Biochemist: The target is an ACT domain-containing protein from Bacillota: MVQQLSVFLQNKPGKLAALTRALAEGGIDIRALSIADTTDFGILRLLVSDTAKAKAILDAGNYAAGITGVTVVAVPDVPGGLARVLTLLADGGVDIEYMYSLIGRGEDRAYMVFRVSDEARLLALLEQDGLSTIADAQLGIR

The starting nanobody, numbered sequentially along its chain, is: QVQLQESGGGLVQAGGSLRLSCAASGNTSSIREMGWYRQAPGKEREFVAAIESLDEKFYADSVKGRFTISRDNAKNTVYLQMNSLKPEDTAVYYCASDLGRYWGQGTQVTVSS

Predicted structure:
């Protein structure tokens, strides 16, 4: 499991910019992000270079933030690579709550974040198909 | 279409407890998040707590350690357990789903000193 920061935000002008600036001032690099929002609210999801330090920065800023475990999968970076992984999960009965990509790419691989209803089933399916998960250290996350 | 119905509000003395309930009906299988918000007279509505479908939970700083959000998936109901209540917690409490896409009518919580 890779550690994800999740932040509940009210969508006001400059809120996201202020949050990312606070992280940057603390020396935190953002490796992946996703936002699910409506007009008024959003959930920001982040993989960062130093999860504990980032959490402390966000707590000091009175953000509603938490840490949750997610799975990072190395997906073949070819046409149809993601579709194969998604088909494997669907056929195996794994429900994807959400997914998003890392900023940048590895050689021959795209890194995808998954939050799923059945982590053990996800890992079993990936192993059967010869696919790898990626640990925090491999992403440069402390 | 989702409909939300709050219950459990009322008058309570400072230091007391209340449990709010929010029952969802309609297209409940599409709900990915439910939350509680509150609005005191003369103030903007503020976020209180939220829970997403895999039990990731969020709390406003002002309620951390005192309030607990939980979900009963079988009943499509979300709860807000409010402990150590303060007069500052006096507000109309609203249930909302999917980051404010659907709202309930609200339930009054009054904390007397």
């Amino acid at each position: 499991m890779v550690q994800q920061l999740s932040v509940f935000l009210q969508n006001k002008p400059g809120k996201l910019a202020a949050l990312t600036r606070a992280l940057a001032e603390g020396g935190i690099d953002i490796r992946a992000l996703s936002i699910a929002d409506t007009t008024d609210f959003g959930i920001l999801r982040l993989l960062v270079s130093d999860t504990a330090k980032a959490k402390a920065i966000l707590d000091a800023g009175n953000y509603a933030a938490g840490i949750t475990g997610v799975t990072v999968v190395a997906v073949p970076d070819v046409p149809g690579g993601l579709a194969r992984v998604l088909t494997l999960l669907a056929d195996g009965g794994v429900d994807i709550e959400y997914m998003y990509s890392l900023i940048g790419r590895g050689e021959d691989r795209a890194y995808m974040v998954f939050r799923v209803s059945d982590e053990a089933r996800l890992l079993a399916l990936l192993e059967q198909d010869g696919l790898s998960t990626i640990a925090d250290a491999q992403l440069g996350i402390r | 279409q989702v409909q939300l119905q709050e219950s459990g509000g009322g008058l309570v003395q400072a230091g007391g407890s209340l449990r709010l309930s929010c029952a969802a009906s309609g297209n409940t299988s599409s709900i990915r998040e439910m939350g509680w918000y509150r609005q005191a007279p003369g103030k903007e509505r503020e976020f209180v707590a939220a829970i997403e479908s895999l039990d990731e939970k969020f709390y406003a700083d002002s309620v951390k350690g005192r309030f607990t959000i939980s979900r009963d998936n079988a009943k499509n109901t979300v709860y807000l357990q409010m402990n150590s209540l303060k007069p500052e917690d006096t507000a109309v409490y609203y249930c909302a789903s999917d980051l404010g896409r659907y709202w309930g009518q609200g339930t009054q919580v009054t904390v007397s000193s």

Structural biologist: All structures and effects here are predictions, and none rests on a binding measurement.

Biochemist: What does E52R do in the nanobody's CDR2?

Structural biologist: It is expected to hurt. E52 sits near the target's like-charged E97. Arginine forms a salt bridge there and touches I43, but also approaches the target's positive R45, while the binder's W103 loses target F41. Those costs may outweigh the new bridge.

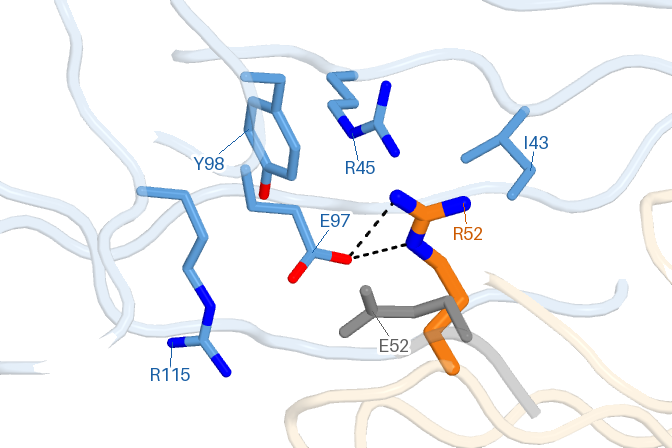
E52R near the target's I43, R45 and E97, with the old side chain gray, the new one orange and target residues blue. Here and below, any dashes link polar atoms that lie close in one sampled model; the text follows the consensus of the predictions, so the two can differ.

Biochemist: And L54Y, in the same loop?

Structural biologist: This mutant ranks lower. Tyrosine keeps leucine's contacts with the target's E97 and S117 and the backbone hydrogen bond to R115, but rests against V116 instead of R115. The binder's E52 and E56 gain salt bridges to target R45, yet S53 loses its hydrogen bond to target E97. Perhaps the ring's bulk shifts the loop.

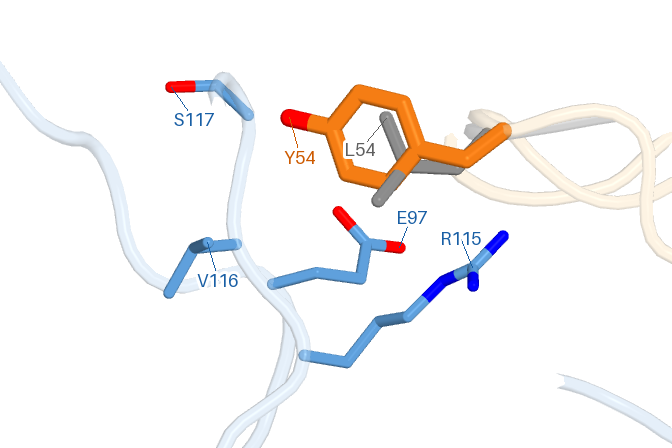
L54Y beside the target's E97, R115, V116 and S117.

Biochemist: How does E56L fare?

Structural biologist: It is expected to enhance affinity, and becomes the template, the design we build on. Leucine gives up a hydrogen bond to the target's S6 but lies against G66 as well as T68. The binder's E52 leaves target E97 for a salt bridge with R45, and its R32 gains one with target D95. The benefit may come from this rearranged charge pairing.

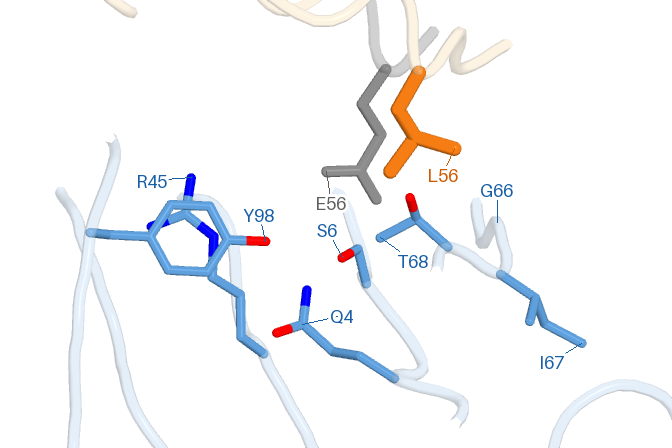
E56L with the target's S6, G66 and T68.

Biochemist: What about L99V, in CDR3?

Structural biologist: That is predicted to destabilize the complex. Leucine touches the target's F8, D37, T38, F41, G42 and I43. The shorter valine keeps the backbone hydrogen bond to T38 but loses side-chain contact with F8, D37 and T38. The binder's R32 also loses its salt bridge to target E97.

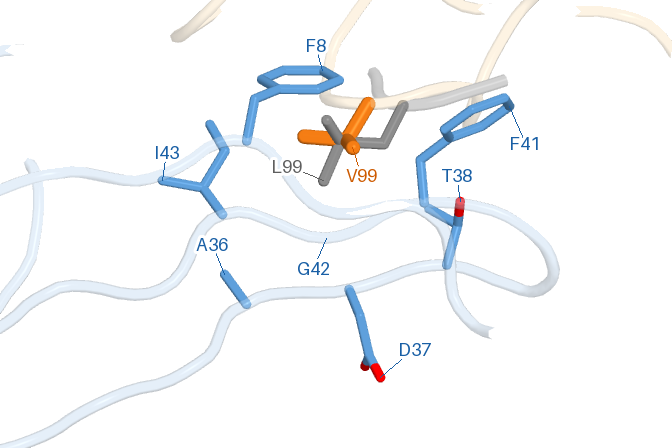
L99V among the target's F8, T38, F41 and I43.

Biochemist: What happens with F58Y, in CDR2?

Structural biologist: It ranks higher and is carried forward. Both rings lie against the target's S6, V7, F8, I43 and A64, so the contacts don't explain the gain.

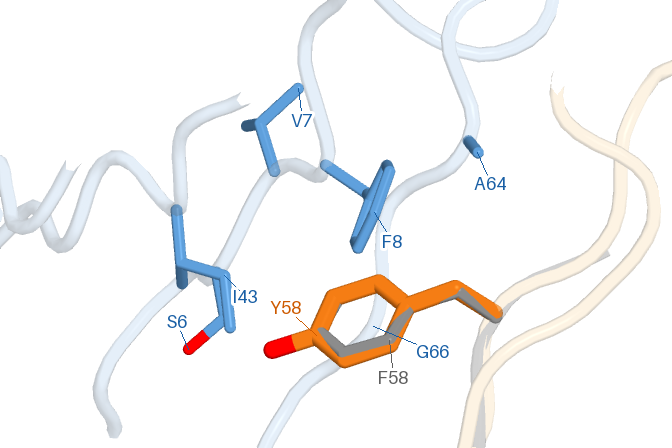
F58Y against the target's S6, V7, F8, I43 and A64.

Biochemist: And E52Q?

Structural biologist: It is expected to hurt badly, and the nanobody can no longer be placed reliably. In the template, E52 touches the target's I43 and pairs with R45. Glutamine is similar in shape but neutral, which suggests the charge matters.

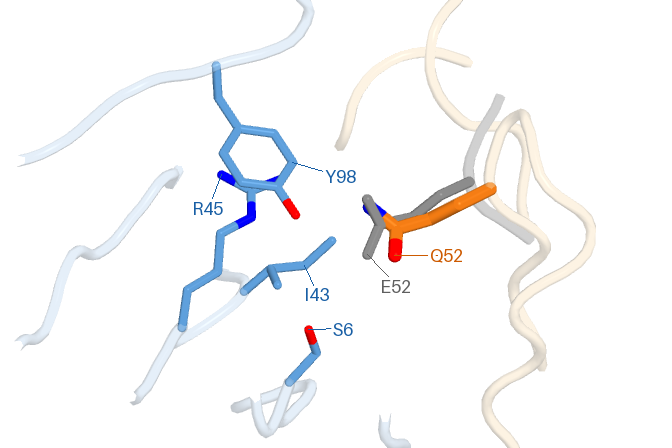
E52Q near the target's I43 and R45.

Biochemist: What does R32K do, in CDR1?

Structural biologist: Predicted affinity is essentially unchanged, so arginine stays. Its salt bridges to the target's D95 and E97 give way to a hydrogen bond from lysine to the E97 backbone. Those bridges appear dispensable.

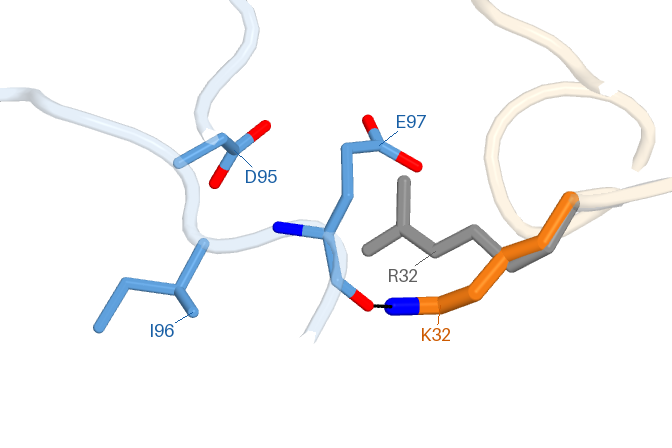
R32K beside the target's D95, I96 and E97.

Biochemist: How about S53R, in CDR2?

Structural biologist: This substitution is predicted to stabilize the complex and joins the template. Serine hydrogen-bonds to the target's E97, whereas arginine lies along it and forms a salt bridge, a plausible source of the gain. The binder's R32 meanwhile loses target D95 and hydrogen-bonds to the E97 backbone.

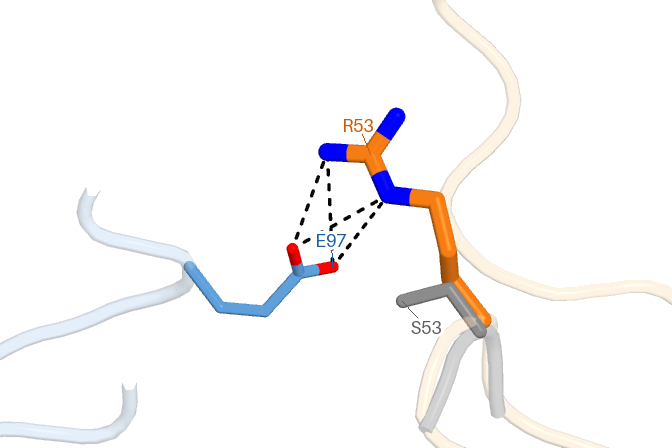
S53R next to the target's E97.

Biochemist: And R53Y at that position?

Structural biologist: The mutant ranks lower. Tyrosine still touches the target's E97 but cannot form a salt bridge, and the binder's R32 loses its hydrogen bond. Together with serine, this suggests that E97 prefers a positive partner here.

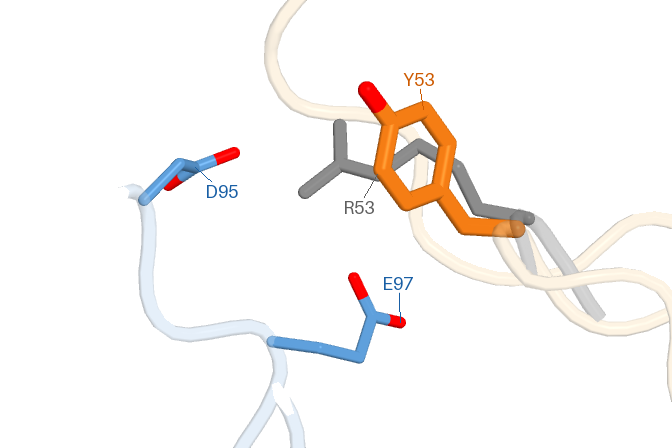
R53Y near the target's D95 and E97.

Biochemist: What does L99V do in the present template?

Structural biologist: It ranks about level, and leucine stays. Valine again loses side-chain contact with the target's D37 and T38, but now keeps F8, although the binder's Y58 loses target I43. Retaining F8 may be why the same substitution is tolerated in this background.

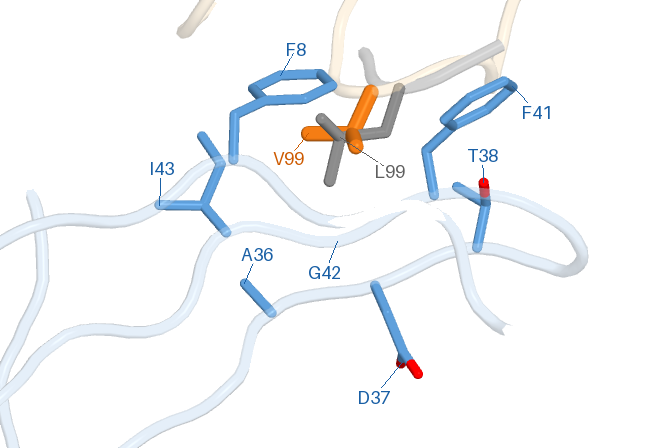
L99V with the target's F8, D37, T38 and F41.

Biochemist: What about Y58R?

Structural biologist: It is expected to reduce affinity sharply, and no trustworthy binding arrangement emerges. A flexible, charged side chain is probably a poor replacement for a ring covering the largely nonpolar patch around the target's V7, F8 and I43.

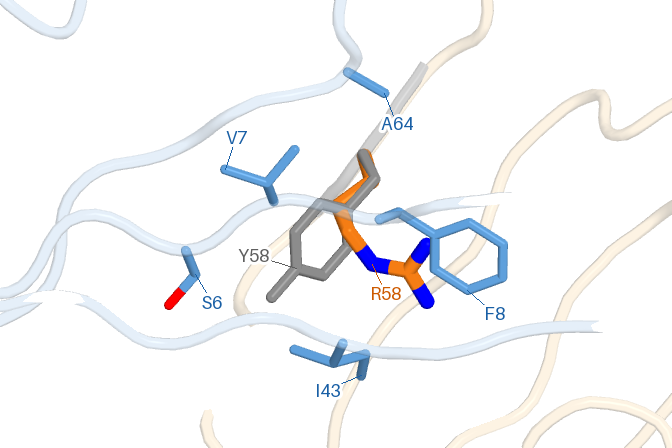
Y58R laid onto the earlier design's pose, by the target's V7, F8 and I43.

Biochemist: And E52I?

Structural biologist: That ranks far lower, with the nanobody's position left uncertain. Isoleucine might suit the target's I43, but it cannot pair with R45. Like arginine and glutamine, it removes a negative charge that seems to be needed.

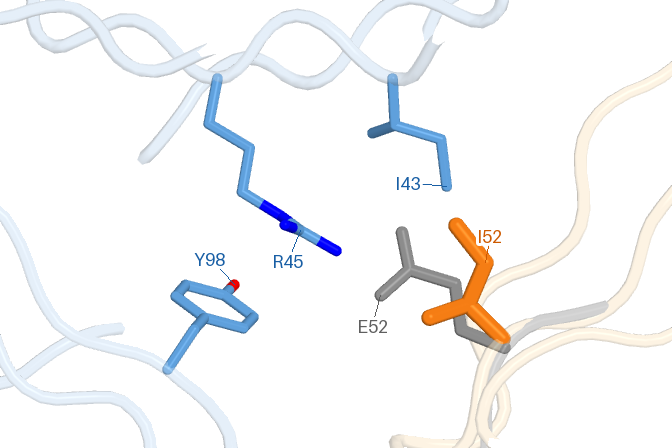
E52I laid onto the earlier design's pose, near the target's I43 and R45.

Biochemist: How does Y59L fare, in CDR2?

Structural biologist: It is expected neither to help nor to hurt, and isn't kept. Either side chain only grazes the target's A64, so there is little to gain or lose.

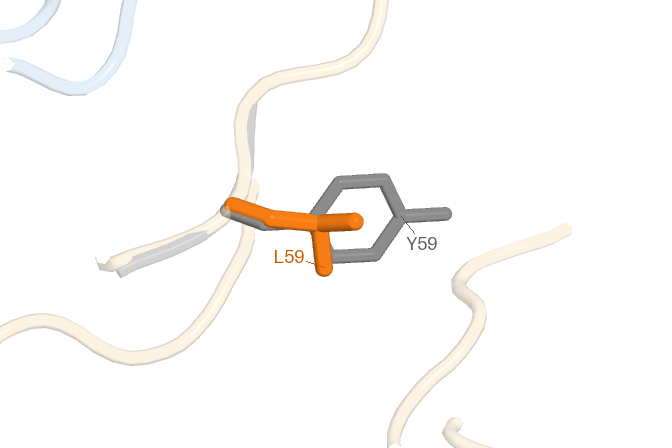
Y59L, with no target residue close enough to be drawn.

Biochemist: What about L56M?

Structural biologist: The ranking hardly moves, so leucine remains. Methionine keeps contact with the target's G66 but loses T68, apparently at little cost.

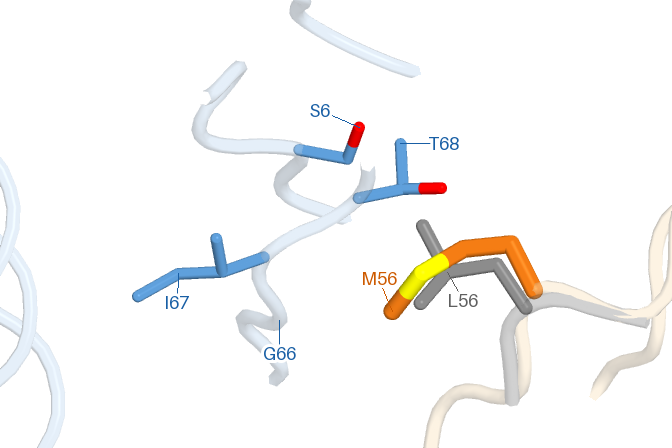
L56M beside the target's G66 and T68.

Biochemist: And L99Y?

Structural biologist: It is predicted to destabilize the complex severely. Tyrosine keeps the backbone hydrogen bond to the target's T38 but loses D37 and G42. The binder's R32 and E52 also lose their contacts with target E97 and I43, respectively. The ring is probably too large for a site that takes leucine or sometimes valine.

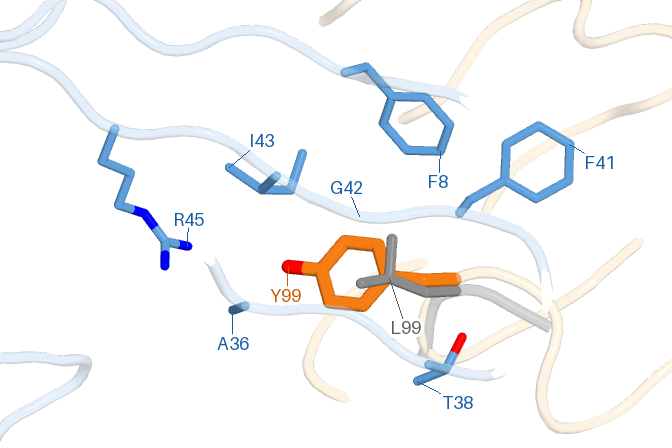
L99Y among the target's F8, T38, F41, G42 and I43.

Biochemist: What does L56D do?

Structural biologist: Predicted stability stays about the same, and the template stands. Aspartate loses the target's G66 but hydrogen-bonds to T68 and forms a salt bridge with R115, while the binder's L99 loses target G42. Since this acid is tolerated, leucine's advantage over glutamate is unlikely to be just a matter of hydrophobicity.

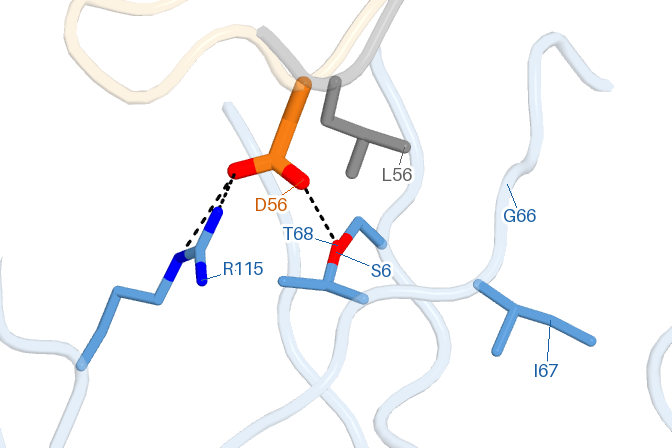
L56D near the target's G66, T68 and R115.

Biochemist: Which design comes out best overall?

Structural biologist: The one carrying S53R, E56L and F58Y. It ranks far higher than the start, and its interface is predicted with confidence: QVQLQESGGGLVQAGGSLRLSCAASGNTSSIREMGWYRQAPGKEREFVAAIERLDLKYYADSVKGRFTISRDNAKNTVYLQMNSLKPEDTAVYYCASDLGRYWGQGTQVTVSS

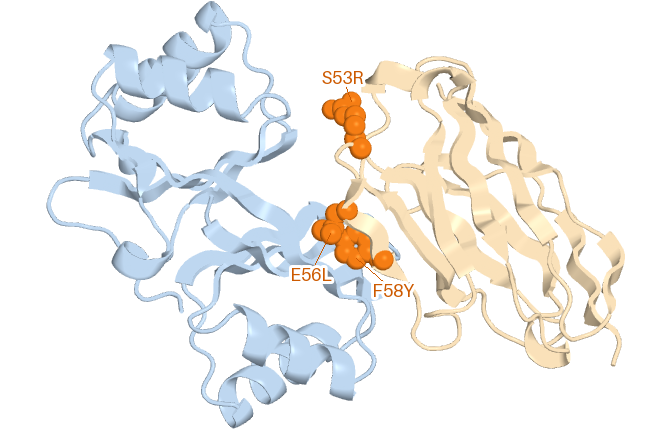
The final complex, with the target pale blue, the binder pale orange and side chains that differ from the start as orange spheres.

Biochemist: So what does this target want from a binder?

Structural biologist: The predictions favor nonpolar cover for the target's F8, F41 and I43. The binder supplies it with an aromatic ring at 58, preferably tyrosine, and a medium-sized aliphatic side chain at 99, most dependably leucine. Its framework residues Y37, F47 and W103 add contacts there, though they are untested.

The predictions also favor matched charges: glutamate at binder position 52 for the target's R45, and arginine at 53 for the target's E97. At binder position 54, leucine is preferred to tyrosine. Other positions are more forgiving, with leucine, methionine or aspartate all accepted at 56, lysine at 32 and leucine at 59.

They argue most strongly against removing the acid at 52, putting arginine at 58 or crowding 99 with tyrosine.